# Reading the VH and VL Contacts on Phage Lambda Head Protein D

One exposed acidic residue, an aspartate on a loop, draws contacts from both chains of the antibody studied here. The target is the bacteriophage lambda head decoration protein D, listed as coming from Vibrio, and the binder is an antibody Fv made of a VH and a VL. Every structure below is modelled, and every outcome is a computer model's estimate of the interface, not a measurement. Whether any of these designs really binds is unknown.

Target sequence: MSIFSKRTEFKLASVVATNKLNQTRNIGIKSGVTGLKRGLVVIIKSTGIEPWDGTAAGKLAITIQALQEGHTSIPCLVTGGYLATQVSVGDAPINEAQKLALMASILFEGQ

Starting design: VH: EVQLVQSGAEVKKPGESLKISCKGSGYTYTGLYMHWVRQAPGQRLEWMGSIFVYTGTPAYNQKFKDRFVFSLDTSVSTAYLQISSLKAEDTAVYYCARFSAYESSYWGQGTTVTVSS VL: DIQMTQSPSSVSASVGDRVTITCSASQGIDVVVNWYQQKPGKAPKLLIYHNSKLDSGVPSRFSGSGSGTDFTLTISSLQPEDFATYYCQYIYNNIRTFGGGTKLEIK

Modelled complex:
Amino acid sequence: MSIFSKRTEFKLASVVATNKLNQTRNIGIKSGVTGLKRGLVVIIKSTGIEPWDGTAAGKLAITIQALQEGHTSIPCLVTGGYLATQVSVGDAPINEAQKLALMASILFEGQ
Amino acid sequence: EVQLVQSGAEVKKPGESLKISCKGSGYTYTGLYMHWVRQAPGQRLEWMGSIFVYTGTPAYNQKFKDRFVFSLDTSVSTAYLQISSLKAEDTAVYYCARFSAYESSYWGQGTTVTVSS
Amino acid sequence: DIQMTQSPSSVSASVGDRVTITCSASQGIDVVVNWYQQKPGKAPKLLIYHNSKLDSGVPSRFSGSGSGTDFTLTISSLQPEDFATYYCQYIYNNIRTFGGGTKLEIK
Repeated sequence: MSIFSKRTEFKLASVVATNKLNQTRNIGIKSGVTGLKRGLVVIIKSTGIEPWDGTAAGKLAITIQALQEGHTSIPCLVTGGYLATQVSVGDAPINEAQKLALMASILFEGQ
Repeated sequence: EVQLVQSGAEVKKPGESLKISCKGSGYTYTGLYMHWVRQAPGQRLEWMGSIFVYTGTPAYNQKFKDRFVFSLDTSVSTAYLQISSLKAEDTAVYYCARFSAYESSYWGQGTTVTVSS
Repeated sequence: DIQMTQSPSSVSASVGDRVTITCSASQGIDVVVNWYQQKPGKAPKLLIYHNSKLDSGVPSRFSGSGSGTDFTLTISSLQPEDFATYYCQYIYNNIRTFGGGTKLEIK
């Protein structure tokens, strides 16, 4: 049943909303970073991406797939529209203050 | 598959300190925070706070900003709760936990701490 | 700080009864609630996540509902194994605030 292969409700649903501003890029992962799941907000640093803690300032992006074993980069939405019900910050659903913070990175809630 | 194994029960006297460990396995893709939850005998669950596993940045419930310190040793996949200047009221079961936005939760078995004079 | 008020603090009911437990948040926007069952000497067990979604393996007699500030856990037909204390848990960012608990006792 669920493709969120454990006790999850994840389906094949996309993280990305339809939008002409959508840009995706494969971005290198900071050494030692693990646990990158689909729809996670990450922060881009000179050392690579890492999960966003919900407060740090900087360029944000959203993973569009889970990290594959052995990979050192991951595709991320770097600008454009996202489906808020598919996005998490840390281990919680994205909230309104965080949606506002994402707008500074040209990431906005879409349909 | 995700398992959180906590250090064993502790019996302490007031004024002493202790450090509870919580070692995880399967850890690397199920959650980004380690949470600490306290339950005094016969009492409710109390969220003490959390630590962000990638930066080691703790966030404390205001009630637990004093005498309680969260830390990590990523080299051994272990989180720690340190309690200093123990008081009788610190007698409780202490849980570590991983929570997820869209998945199940994972709890350690609990560490019973008894502080008696 | 957002406070969770859980009621009732205890309830006595018979097997087969419908039991409703409520949880109210002091502020309503962006509130997500999980529900846990805890039996003596055990770690809590997740029942309901994200307001209304049933965790794997949890009997369908358990259901969750609510939005805004008010959330409800319902057991539609109480069974003997449902003896436990039930907690709501408010979720906002990494914050996890538990309600005061509801001790369910069988008459």

Residues are numbered sequentially along each chain, not by an antibody scheme. The aspartate is target D91. In the starting design, VH L32 and Y33 lie against it, the backbone of VH A101 hydrogen-bonds with its backbone, and VL R96 reaches its backbone from the other side. Around it are nonpolar target residues such as P51, A92 and P93, a flexible-looking stretch from V33 to G35, and the positively charged K37. Each variant below changes the best design so far, and a swap is kept only if the prediction improves.

## VH Y29S, VH Y102R and VL D55E

Say whether swapping VH Y29 to S, VH Y102 to R and VL D55 to E, all together, raises predicted binding.

It doesn't; predicted binding is flat, and the starting design remains the best design so far. At the third VH loop, Y102 lies against target F10 and P93 and hydrogen-bonds to the backbone of T85. R102 gives up that packing but reaches the backbones of R38 and Q86, so one plausible reading is that new polar contacts offset lost nonpolar ones. VH position 29 has little contact before or after, and VL position 55 has none that is steady. The three effects can't be separated.

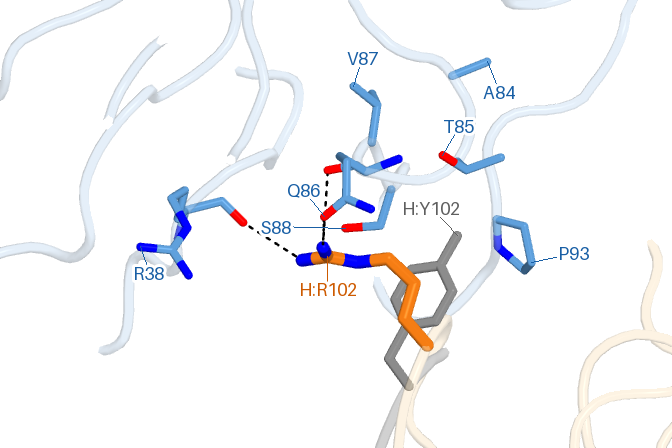
VH Y102R, with the old side chain in gray, the new one in orange and target residues including R38, T85, Q86 and P93 in blue. Dashes in these pictures mark polar contacts in a single prediction; only those that persist from model to model count as bonds in the text.

## VL I91P

Is swapping VL I91, in the third VL loop, for P bad news for the predicted binding of the binder?

No, it's good news: the variant is predicted to bind better, and P91 is carried forward. I91 only grazes target A92 and P93, while P91 rests more firmly against P93. Proline is smaller than isoleucine yet still nonpolar, which may suit this spot. Nearby, VL N93 trades its hydrogen bonds to N95 and Q98 for one to the backbone of D53.

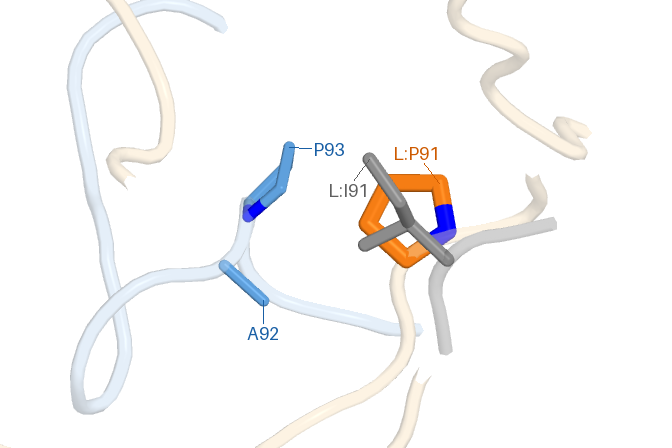
VL I91P beside target A92 and P93.

## VH A101I

Evaluate VH A101I, in the third VH loop: better binder, worse binder, or equivalent?

Much the worse binder, by prediction, so A101 stays. The alanine's backbone pairs with the backbone of target D91, and its small side chain sits against A92 and P93. With I101, the model can't place the interface with confidence, so there are no new contacts to read. Isoleucine is far bulkier than alanine, and crowding is the likely problem.

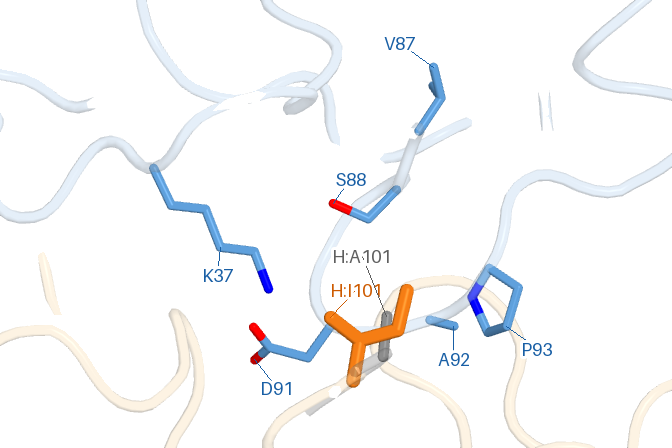
VH A101I near target D91, A92 and P93.

## VH Y29S

Does the VH Y29S variant, changed in the first VH loop and nowhere else, bind the target more tightly than the best design so far?

No, just as tightly, by prediction, and the swap isn't carried forward. Y29 has no steady contact with the target, and S29 makes only a glancing one with G35. With so little touching on either side of the change, a flat result is unsurprising.

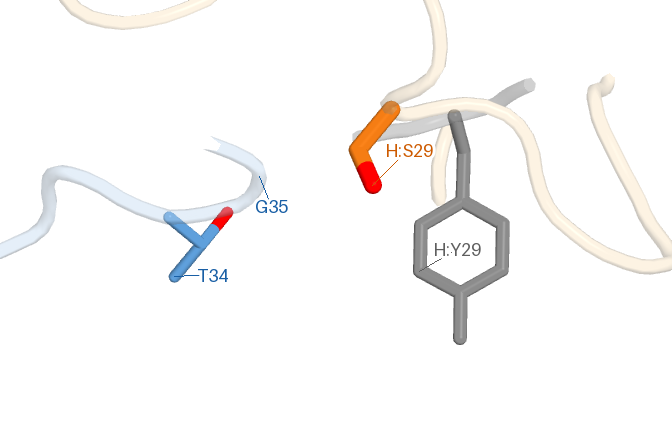
VH Y29S near target T34 and G35, with the old binder laid onto the new pose.

## VH Y54W, VH F99L and VL R96Y

Say whether the combination of VH Y54W, VH F99L and VL R96Y raises predicted binding.

It doesn't; it lowers it by a large margin, and all three swaps are dropped. Before the change, VH Y54 lies against target V33, T34 and P51 and hydrogen-bonds to the backbone of T34. VL R96 hydrogen-bonds to the backbone of D91, and VH F99 lightly touches D91. The variant has no trustworthy modelled interface, so its new contacts are unknown. Losing arginine's positive charge beside an aspartate may hurt, but nothing here shows which swap does the damage.

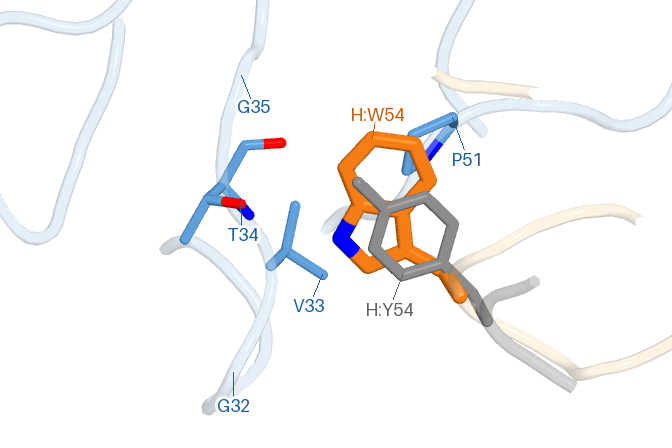
VH Y54W near target V33, T34, G35 and P51.

## VL P91R

Is replacing VL P91 with R bad news for the predicted binding of the binder?

Yes, it's very bad news: predicted binding falls far, and P91 stays. The proline sits against target P93. The model finds no reliable placement for the arginine variant. A long, charged side chain is probably a poor match for a spot lined by A92 and P93, which offer mostly nonpolar surface.

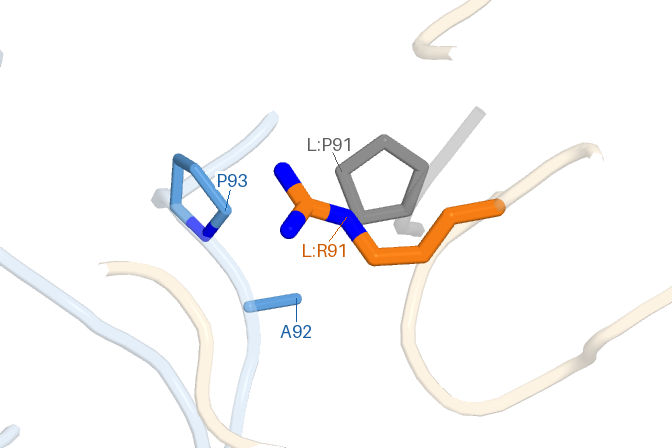
VL P91R beside target A92 and P93.

## VH Y29S, VH L32G and VH S100E

Evaluate VH Y29S, L32G and S100E made together: better binder, worse binder, or equivalent?

Better binder, by prediction, and all three swaps are carried forward. E100, in the third VH loop, forms a salt bridge with target K37, where S100 made only slight contact; opposite charges offer a likely reason for some of the gain. In the first VH loop, S29 now hydrogen-bonds to the backbone of G35, and the backbones of T28 and T30 bond to T34. G32 gives up the packing that L32 had on L40, P51 and G90. Y29S alone is predicted flat in this same background, so it doesn't account for the gain by itself, but the shares of L32G and S100E remain unknown.

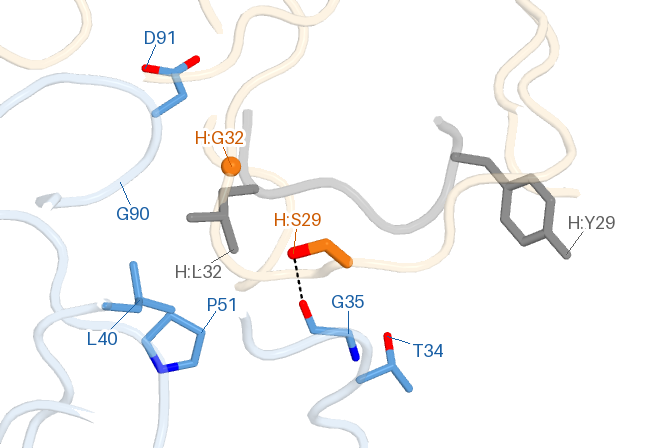
VH L32G and Y29S near target T34, G35, L40, P51 and D91.

## VH G31S, VL P91F and VL N93H

Does the variant carrying VH G31S, VL P91F and VL N93H bind the target more tightly than the best design so far?

No, less tightly, by prediction, and none of the three is kept. Several local contacts actually grow: S31 settles against target D91, F91 covers A92 and P93, and H93 keeps a hydrogen bond to Q98 while exchanging N95 for the backbone of D53. Meanwhile, the first VH loop loses Y27's contact with K37, T28's bond to T34 and S29's bond to G35. Those losses may outweigh the gains, though no single swap can be blamed.

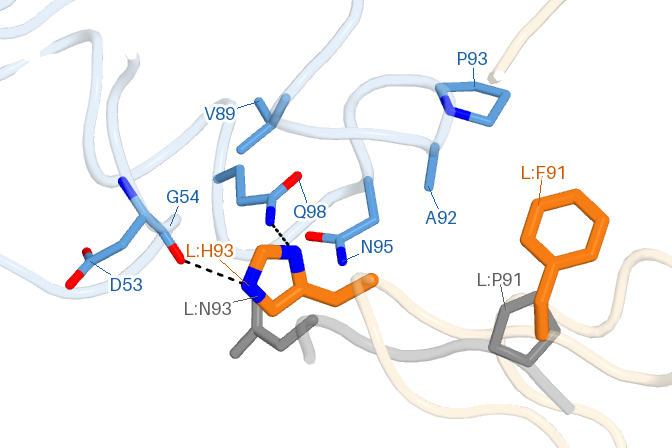
VL N93H and P91F near target D53, A92, P93, N95 and Q98.

## VH F99H

Say whether swapping VH F99, in the third VH loop, for H raises predicted binding.

It doesn't; it lowers it greatly, and F99 stays. The contacts at the swap itself don't explain this, since H99 lies closer against target D91 than F99 did. Elsewhere, Y27 loses K37 and S29 loses G35. Histidine is aromatic but more polar than phenylalanine, so polarity is a possible cause.

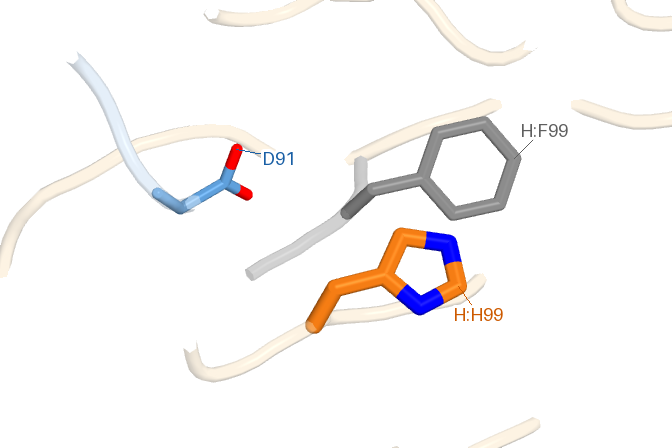
VH F99H beside target D91.

## VH G31L

Is giving VH G31, in the first VH loop, the side chain of L bad news for the predicted binding of the binder?

Yes, it's very bad news, and G31 is retained. L31 gains packing against target G35, L36 and P51, where G31 made only light contact with P51, G90 and D91. But Y27 loses K37, and the backbone bonds from T28 and T30 to T34 disappear. A bulky side chain probably crowds this loop out of its favorable arrangement.

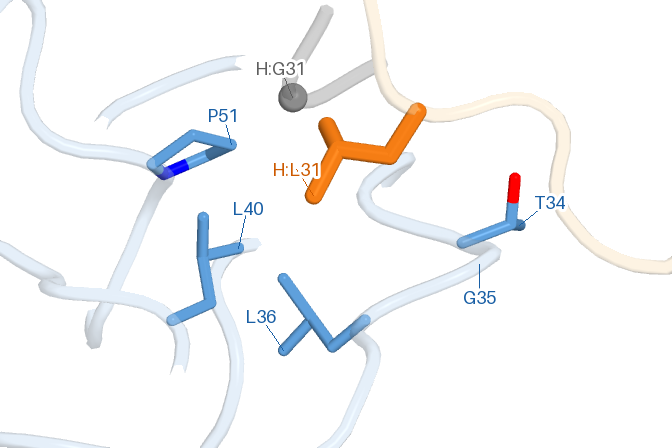
VH G31L near target G35, L36 and P51.

## VH H35R

Evaluate VH H35R, in the first VH loop: better binder, worse binder, or equivalent?

Much the worse binder, by prediction, so H35 stays. The histidine hydrogen-bonds to target D91. An arginine could in principle attract that acidic residue, yet the model gives it no dependable position. Its greater size may be what fails here; opposite charge alone is evidently not enough.

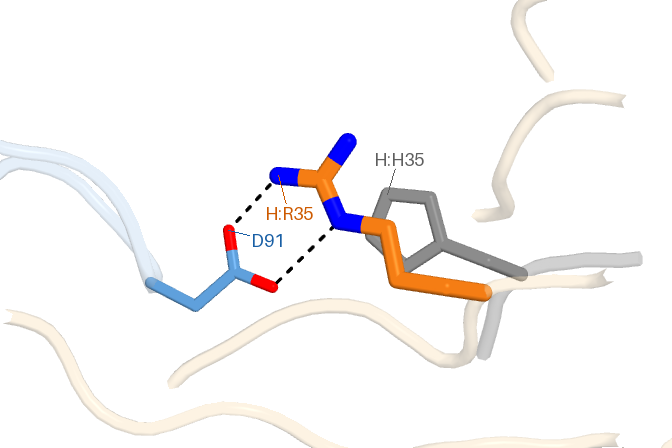
VH H35R beside target D91.

## VH Y102T

Does the VH Y102T variant bind the target more tightly than the best design so far?

No, far less tightly, by prediction, and Y102 is kept. The tyrosine hydrogen-bonds to the backbones of target A84 and V87 and lies across T85, V87, S88 and P93. T102 retains only a slight touch on T85. Threonine is probably too small to replace that reach. Contacts from VH Y27, T28 and S29 are also lost or weakened.

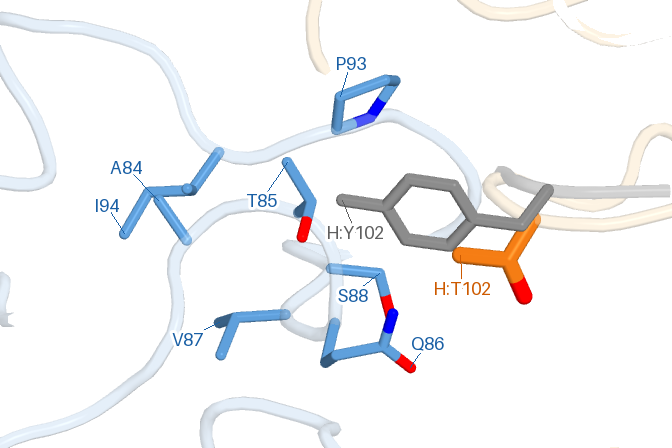
VH Y102T near target A84, T85, V87, S88 and P93.

## VH Y54M

Say whether swapping VH Y54, in the second VH loop, for M raises predicted binding.

It doesn't; it lowers it, and Y54 stays. The tyrosine hydrogen-bonds to target E50 and lies against V33 and P51. M54 keeps V33 and P51 and adds K30, but loses the bond to E50. Since nonpolar contact survives, the missing polar hydroxyl is a reasonable suspect.

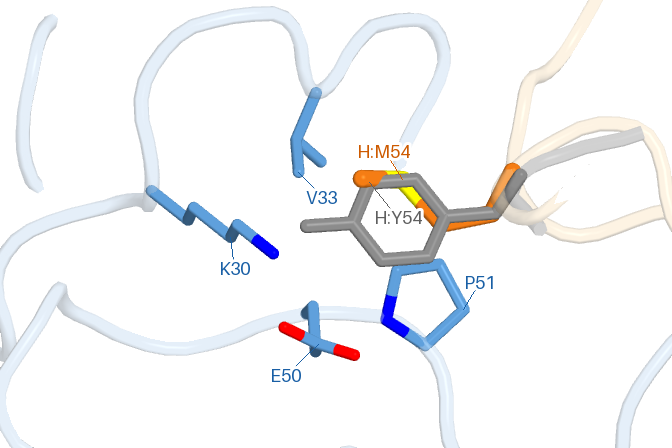
VH Y54M near target K30, V33, E50 and P51.

## VH G31K

Is swapping VH G31 for K bad news for the predicted binding of the binder?

Yes, it's very bad news, and G31 is retained again. K31 makes only slight contact with target G35, and the whole binder settles differently. Y27 loses K37, while T28 and S29 lose their hydrogen bonds to T34 and G35. New contacts from VH Y33 and from VL H50 and N93 don't compensate. Bulk at a glycine position is again the likely difficulty.

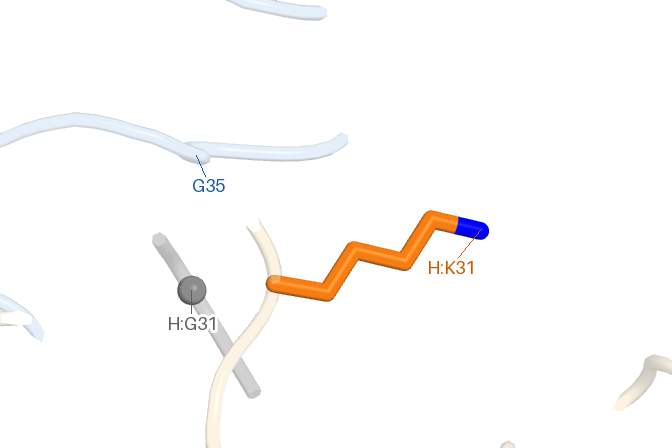
VH G31K near target G35, with the old binder laid onto the new pose.

## VL P91V

Evaluate VL P91V: better binder, worse binder, or equivalent?

Better binder, by prediction, and V91 replaces P91. The contacts don't explain why: V91 touches target A92 and P93 only lightly, much as P91 touched P93, and nearby VL Y92 loses its packing against N95. What can be said is that valine keeps the position small and nonpolar.

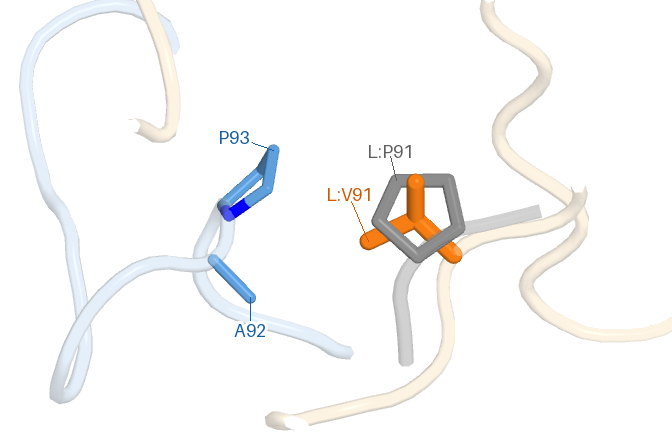
VL P91V beside target A92 and P93.

## The overall best design

The P91V variant is the overall best. It carries VH Y29S, L32G and S100E with VL I91V, and is predicted to bind far better than the starting design, with a confidently modelled interface.

Final design: VH: EVQLVQSGAEVKKPGESLKISCKGSGYTSTGGYMHWVRQAPGQRLEWMGSIFVYTGTPAYNQKFKDRFVFSLDTSVSTAYLQISSLKAEDTAVYYCARFEAYESSYWGQGTTVTVSS VL: DIQMTQSPSSVSASVGDRVTITCSASQGIDVVVNWYQQKPGKAPKLLIYHNSKLDSGVPSRFSGSGSGTDFTLTISSLQPEDFATYYCQYVYNNIRTFGGGTKLEIK

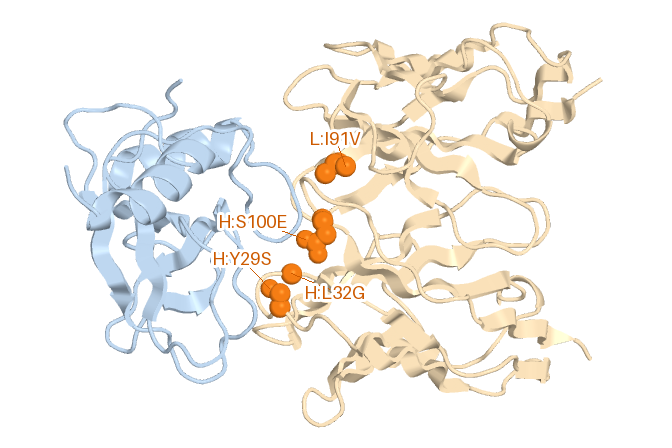
The whole final complex, with the target in pale blue, the binder in pale orange and the side chains that differ from the start as orange spheres.

## What this target wants from a binder

The predictions favor a binder that surrounds target D91 without crowding it. VH H35 hydrogen-bonds to it, VH A101 pairs with its backbone, and VL R96 adds a salt bridge. Keep A101 small and H35 unchanged: isoleucine and arginine there are each predicted to be far worse. R96 looks valuable from its contacts, but its only replacement was tested alongside other swaps.

At VH 102, a side chain with reach is favored. Tyrosine bonds to the backbones of target A84 and V87, threonine falls far short, and arginine appears tolerable only within an early combination. At VH 54, tyrosine is favored for pairing nonpolar contact with a hydrogen bond to E50; methionine is worse, and tryptophan remains unresolved because it came with other changes. VH F99 is best left alone, since histidine fails clearly and leucine was never tested by itself.

The first VH loop favors slimness. Leucine and lysine at G31 are both far worse, and serine appears only in a losing combination. S29 and T30 now bond to target G35 and T34, while an acidic E100 suits the basic K37, though its separate benefit is unproven.

At VL 91, small nonpolar side chains do best. Arginine should be avoided, and phenylalanine is doubtful. One question stays open: VL D30 bonds to the backbone of target E96 but also sits near that residue's like charge, and no variant tests an alternative.